The target is the PTS system glucose-specific EIIA component from Campylobacterota.

Target sequence: MFGFFKRKRRDVFSPVDGQLLTLESVDDEVFSQRMAGDGLAILPVGEVFTAPIDGVVTKIFSTNHAYSVKSDQDLEVMVHIGLETVALKGEGFERLAQEGDEVKAGDPIIKADLNYIKAHAKDIVTPILITDESKYEAIDKNTNVVITGDAIMEVI

Starting binder: NNDEEDRERLEKLFSLMDKFVELYVDGELKMSMKELVKSLARLFDVDEEGVEKEFLRRVREYRRAQQ

The two are predicted to dock like this:
């Protein structure tokens, strides 16, 4: 009976292994006050950052520290690797995909040297932001640890 | 098969443990050790006491390697 009222689920997936954090806990007011978008953050323990949704890679910043993927449903998600990492000018980052690539959630986009970022930037904490006007709910996980491909947000 | 899946799951668990041990010893982990142990046990569907024991063993080895 209620099957015809079911919405198609649109999840955002963790781009990397790590510890889930709230945006409010990020030590950067642009992110913690949601000035760049709403979402979550990850304290990463893996170095390969992947697509958070199925779609097209619409942006990889020239400094390789952030990227965006946009779905065919106009959901757009940005992964911003570390804090103040634009100042590294590409050092510590390796591009694994190109703008315009069609990707699935979990496909590699950027490899980042976490030790280099720790030594030369503010933090490795990585905001994961919904950058269109979509609403979302954090998925209630019984754990604060996620691996690449775990669903972390459901877009409403 | 189930044996291969269990082996791969344990290998992933231990790999994550080693990475979290580094954060823990370096004072960068953003949760308590007990919360981390609980989270790993739930994520991998394994015994919490066993995870704690193995985590602490790896902490001791990591500290020893830094001397």
């Amino acid at each position: 009976m209620f099957g015809f009222f079911k919405r198609k689920r649109r999840d955002v997936f963790s781009p990397v292994d790590g510890q889930l954090l709230t945006l409010e806990s990020v030590d950067d007011e642009v992110f913690s006050q949601r000035m760049a978008g709403d979402g979550l953050a990850i304290l990463p323990v893996g170095e390969v950052f992947t697509a958070p949704i199925d779609g097209v890679v619409t942006k990889i910043f020239s400094t390789n520290h952030a990227y965006s993927v946009k779905s065919d449903q106009d959901l757009e998600v940005m992964v911003h690797i570390g804090l103040e990492t634009v100042a590294l000018k590409g050092e510590g980052f390796e591009r694994l995909a190109q703008e315009g690539d069609e990707v699935k959630a979990g496909d590699p986009i950027i490899k980042a040297d976490l030790n280099y970022i720790k030594a030369h930037a503010k933090d490795i904490v990585t905001p994961i932001l919904i950058t269109d006007e979509s609403k979302y709910e954090a998925i209630d996980k019984n754990t604060n640890v996620v691996i690449t491909g775990d669903a972390i947000m459901e877009v409403i | 098969n189930n044996d291969e899946e269990d082996r791969e799951r344990l290998e992933k668990l231990f790999s994550l443990m080693d990475k979290f041990v580094e954060l823990y010893v370096d004072g960068e982990l953003k949760m308590s050790m007990k919360e981390l142990v609980k989270s790993l046990a739930r994520l991998f569907d394994v015994d919490e006491e066993g995870v704690e024991k193995e985590f602490l063993r790896r902490v001791r080895e990591y500290r020893r390697a830094q001397q």

All structures and binding outcomes here are computer predictions, based on how a model rates the interface, and none is measured.

What happens when the binder takes K to G at position 19 together with E to K at position 49? The pair is predicted to strengthen binding and becomes the baseline. K19, in the first helix, rested against target V45, which glycine only grazes, and position 49, in the third helix, has no lasting target contact either way. Elsewhere, binder D26 gains a salt bridge to target K118, while binder S39 loses some contacts with target T143 and N144. Removing the lysine may let the helix settle differently, but neither replacement can be credited alone.

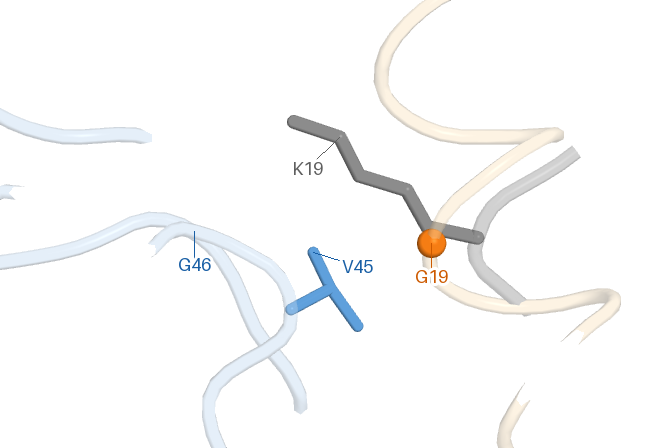
Binder K to G at position 19 near target V45 and G46, with the old side chain gray, the new one orange and target residues blue. Here and below, any dashes link polar atoms that lie close in one sampled model; the text counts only contacts that most of the models share.

How does L to K at position 43, in the binder's second helix, fare? It is expected to give a stronger binder and is carried forward. Leucine only brushed target V145 and I147, whereas lysine lies along V145, V146 and I147 and forms a salt bridge with D150. Lysine probably suits this spot because its carbon chain covers nonpolar surface while its charged tip reaches the acid.

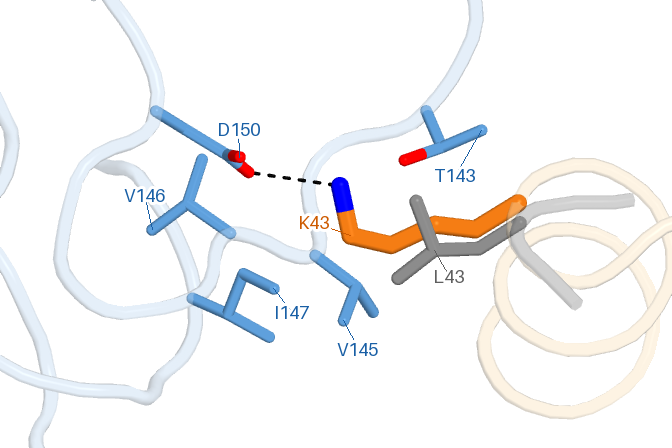
Binder L to K at position 43, with target V145, V146, I147 and D150.

What comes of M to I at position 31 combined with K to E at position 43? Predicted binding weakens sharply, so the baseline stays. In the binder's loop, either residue at 31 touches target Q19. Glutamate at 43, however, gives up lysine's contacts and puts a negative charge near target D150. Repulsion is the likely cause, though the loop replacement may contribute.

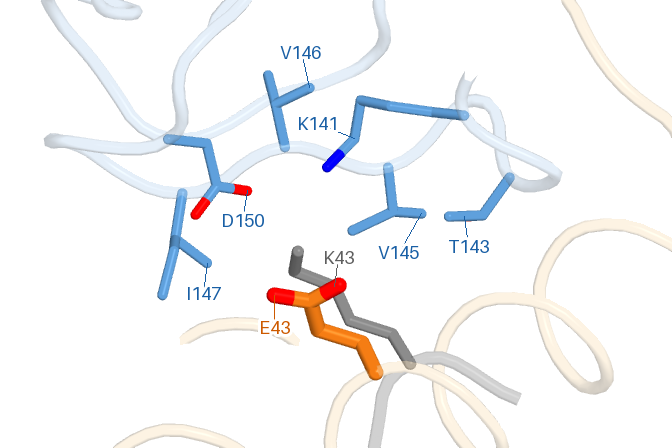
Binder K to E at position 43, with target V145, V146, I147 and D150.

What is the effect of D to E at position 26, in the binder's first helix? Predicted binding is about the same, and the replacement is not kept. Aspartate makes only marginal contact with target K118 in this comparison, while the longer glutamate forms a salt bridge to it, as does binder E22. Such pairs may add little because water competes for the charges.

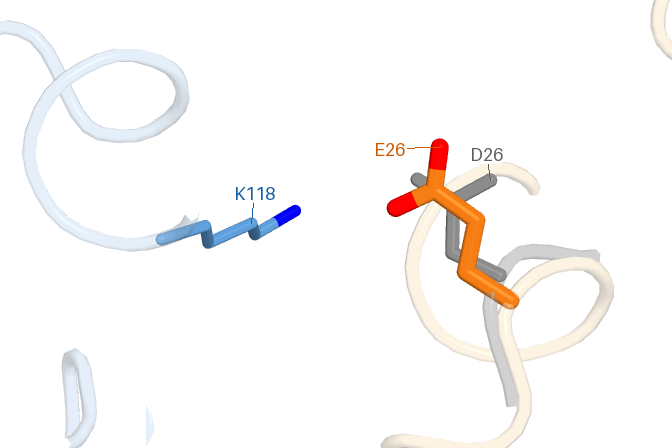
Binder D to E at position 26, with target K118.

Where does S to Q at position 39, in the binder's second helix, lead? It is predicted to weaken binding and is dropped. Serine sat against target V145. Glutamine keeps that contact and adds hydrogen bonds to T143 and the backbone of N144 and V145, but binder L40 loses touch with V145. The new bonds may not repay the cost of fitting a longer side chain.

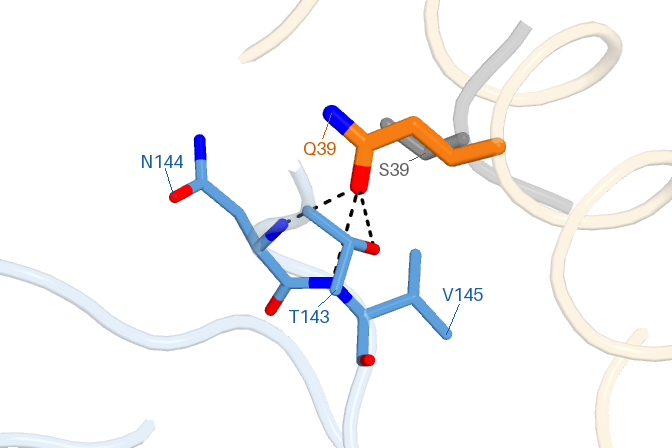
Binder S to Q at position 39, with target T143, N144 and V145.

How does the binder respond to L to F at position 23, in its first helix? It is expected to be a weaker binder, and leucine stays. Phenylalanine retains leucine's contacts with target L43 and V45 and also reaches I124. Yet binder L16 parts from target I147, and binder K43 trades target V146 for T143, suggesting that the ring shifts the fit elsewhere.

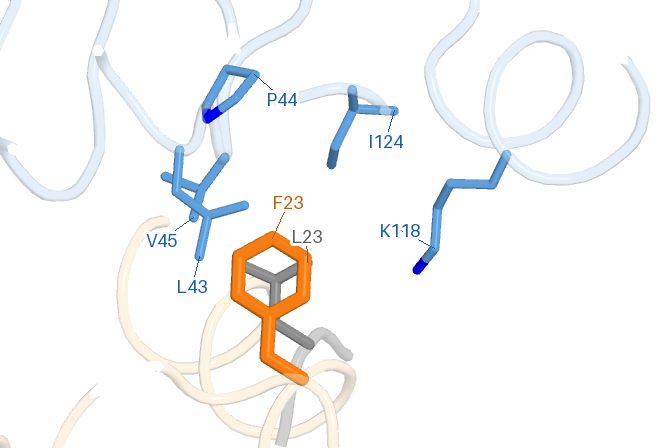
Binder L to F at position 23, with target L43, V45 and I124.

What follows from G to M at position 19 of the binder? A far weaker binder is expected, and the baseline holds. Glycine lay just within reach of target V45, but with methionine the model finds no reliable arrangement of the complex. Crowding is plausible, although the starting design accommodated lysine here, so length alone cannot explain it.

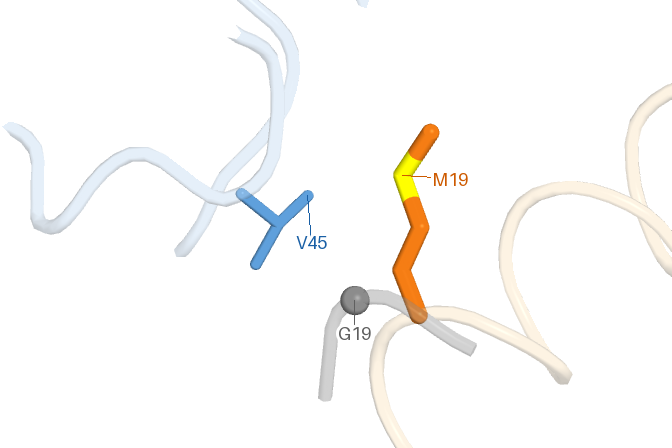
Binder G to M at position 19, with target V45.

And G to Y at position 19? This is predicted to weaken binding greatly, so glycine remains. Its light contact with target V45 again gives way to a complex too uncertain to interpret. Perhaps large, mostly nonpolar side chains intrude between helix and target, whereas lysine could turn its tip toward water.

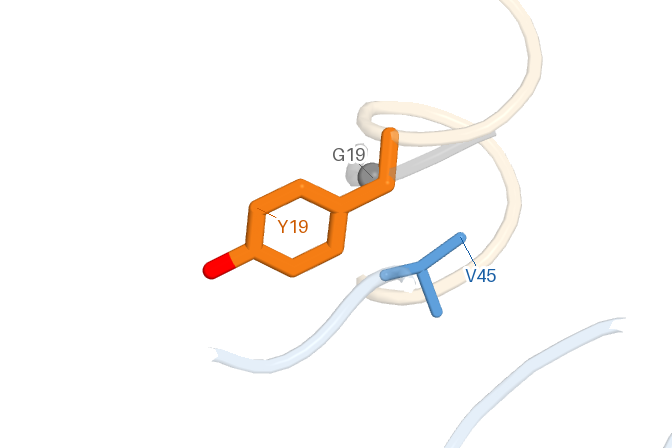
Binder G to Y at position 19, with target V45.

What results from L to V at position 23 along with E to P at position 28? The combination is predicted to weaken binding and is set aside. The shorter valine still touches target V45 but no longer reaches target L43. In the binder's loop, proline meets target L43 and I124, giving up glutamate's contact and salt bridge with K118. Either loss could matter, as could proline's rigid backbone.

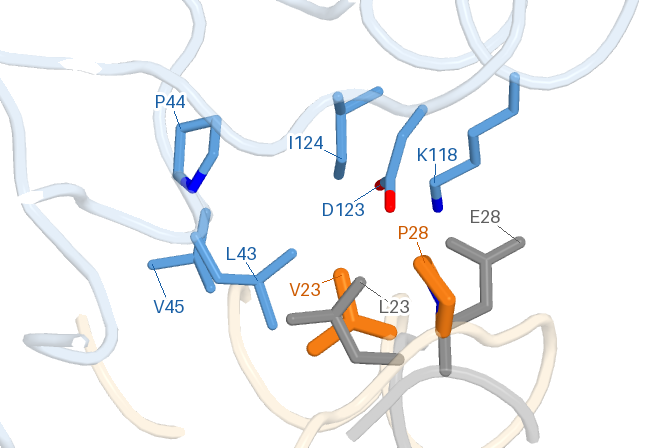
Binder L to V at position 23 and E to P at position 28, with target L43, V45, K118 and I124.

How do E to F at position 28 and L to M at position 29, both in the binder's loop, work out? Together they give a weaker predicted binder and are not retained. Phenylalanine leans on target K118 but cannot form glutamate's salt bridge. Position 29 stays peripheral, skimming target Q19 and L43 as leucine and only L43 as methionine. Binder K30 gains a salt bridge to target D123 but loses its backbone hydrogen bond to Q19. The lost polar bonds may outweigh the gain, though the trial cannot separate the replacements.

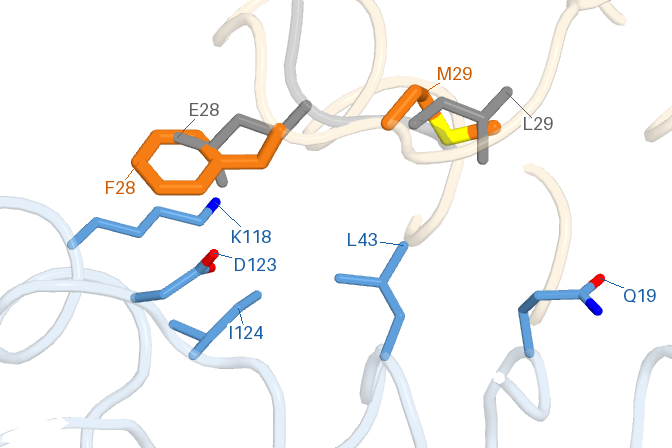
Binder E to F at position 28 and L to M at position 29, with target Q19, L43, K118 and D123.

What does R to Q at position 42, in the binder's second helix, do? Predicted binding is essentially unchanged, and arginine is retained. Arginine rested on target N142, while glutamine only skirts N142 and T143. That contact appears to contribute little.

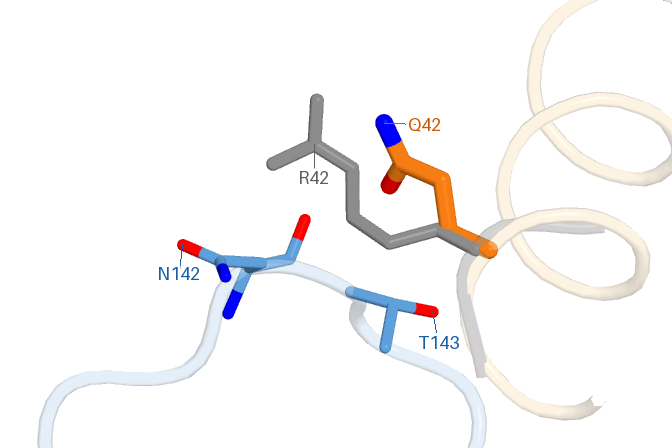
Binder R to Q at position 42, with target N142 and T143.

How does S to L at position 39 compare with the baseline? It is expected to be a much weaker binder and is discarded. Leucine adds target T143 to serine's contact with V145, and binder K43 gains a hydrogen bond to the V145 backbone. However, binder L40 leaves V145, and binder K30 loses its backbone bond to target Q19. A branched side chain unable to hydrogen bond may fit poorly against this target loop, where glutamine could at least find polar partners.

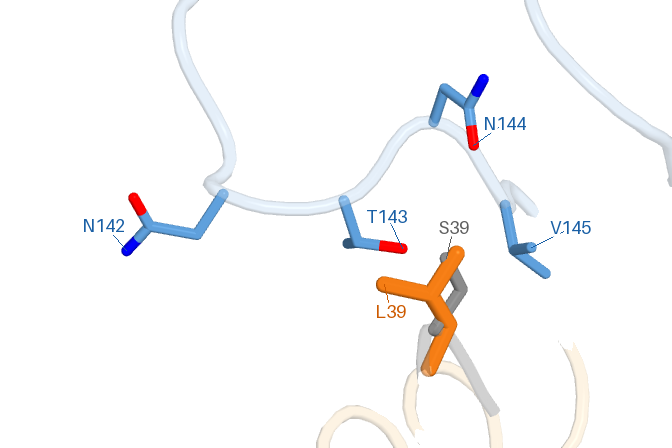
Binder S to L at position 39, with target T143, N144 and V145.

What about E to R at position 28, in the binder's loop? The replacement is predicted to strengthen binding, making this the new baseline. Arginine still lies against target K118, but the salt bridge switches from K118 to target D123. With binder D26 already available to pair with K118, a positive residue here may make better use of the target's mixed charges.

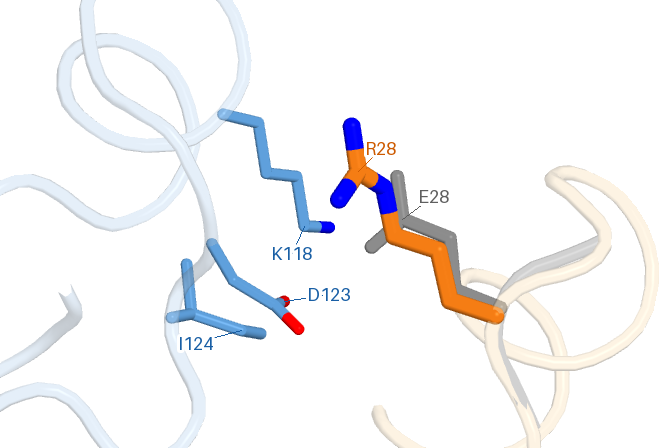
Binder E to R at position 28, with target K118 and D123.

What happens with L to Y at position 36, in the binder's second helix? Binding is predicted to weaken greatly, so leucine stays. Tyrosine presses on target V145, which leucine hardly reached. Meanwhile, binder S39 loses V145, R28 loses target K118, and K30 loses target L43. The ring probably props the two surfaces apart.

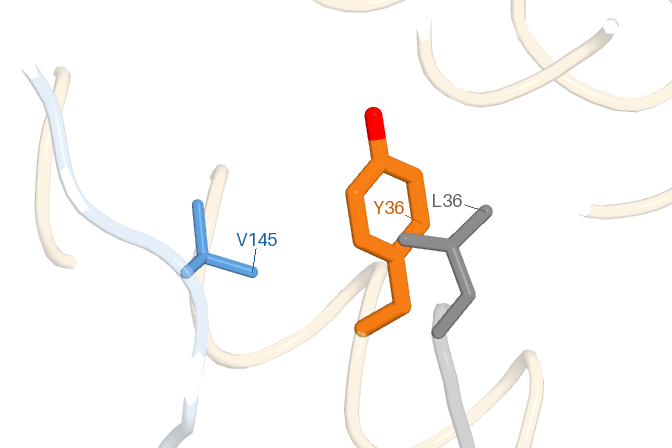
Binder L to Y at position 36, with target V145.

How does L to F at position 16, in the binder's first helix, turn out? The expected result is a much weaker binder, which is not kept. Phenylalanine preserves leucine's contacts with target D17 and I147 and adds V145, while binder R28 gains a hydrogen bond to the target K118 backbone. But binder K43 comes away from V145 and V146, and binder K12 from I147. The ring seems to take room its neighbors need.

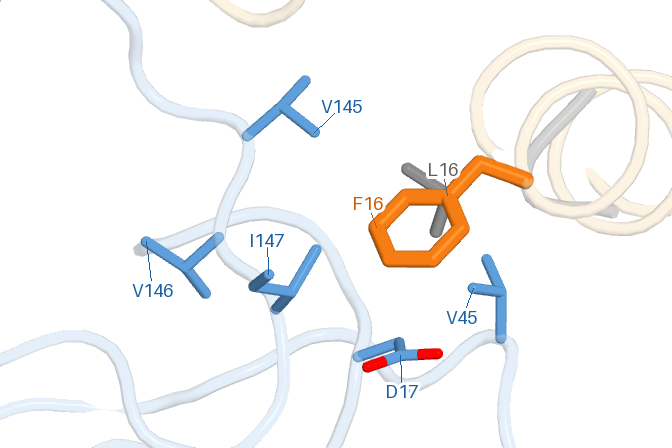
Binder L to F at position 16, with target D17, V145 and I147.

What does S to Q at position 39 do in a binder carrying R28? Predicted binding stays about level, and the baseline stands. Serine here hydrogen bonds to target T143 and N144 and touches V145, while glutamine lies against N144 and V145 and bonds to their backbone. Binder K30 loses target L43, L40 loses V145, and R42 loses its bond to the N142 backbone. Gains and losses may cancel, but the contacts do not clearly explain why this replacement cost more earlier.

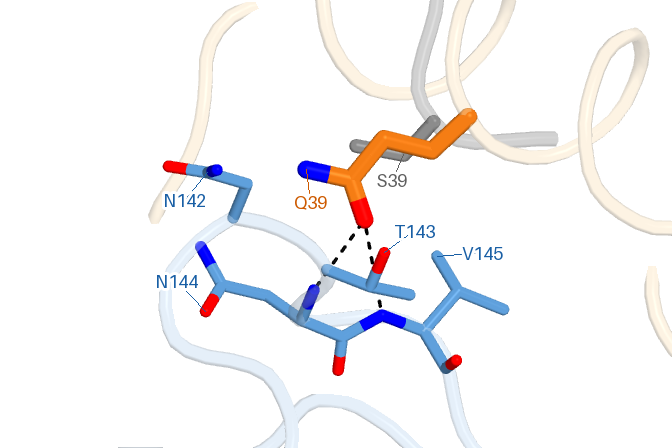
Binder S to Q at position 39, with target N142, T143, N144 and V145.

The best design overall carries K to G at position 19, E to R at position 28, L to K at position 43 and E to K at position 49. It is predicted to bind far more strongly than the starting binder, with a confidently modelled interface.

Final binder: NNDEEDRERLEKLFSLMDGFVELYVDGRLKMSMKELVKSLARKFDVDEKGVEKEFLRRVREYRRAQQ

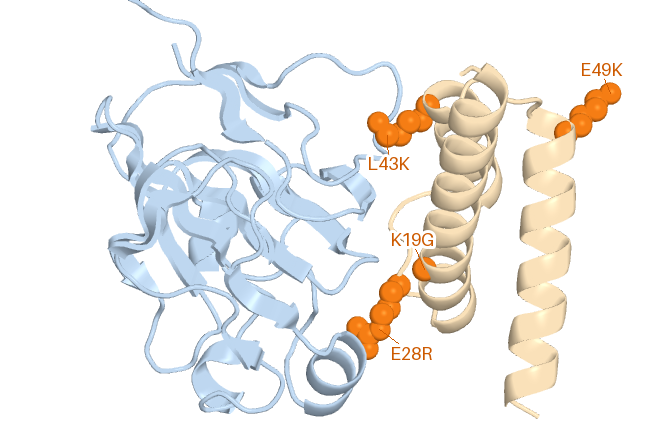
The whole final complex, with the target pale blue, the binder pale orange and side chains that differ from the start as orange spheres.

For this target, the predictions favor a close nonpolar fit bordered by matched charges. Binder L16, F20, L23 and L40 cover target I147, V45, L43 and V145, although F20 and L40 were never varied. The binder's loop holds target Q19 through K30 and M31, including a backbone hydrogen bond from K30. Long, positive side chains are favored at binder position 43, reaching target D150, and position 28, reaching target D123. Binder K12 and D26 also pair with target D17 and K118, while positions 26 and 42 tolerate the polar alternatives tried.

The predictions also favor keeping glycine at binder position 19 and a small polar residue at 39. They argue against aromatic rings at 16, 23 and 36, methionine or tyrosine at 19, leucine at 39 and, probably, an acid at 43. Extra contact at one position often comes with lost contacts elsewhere and weaker predicted binding.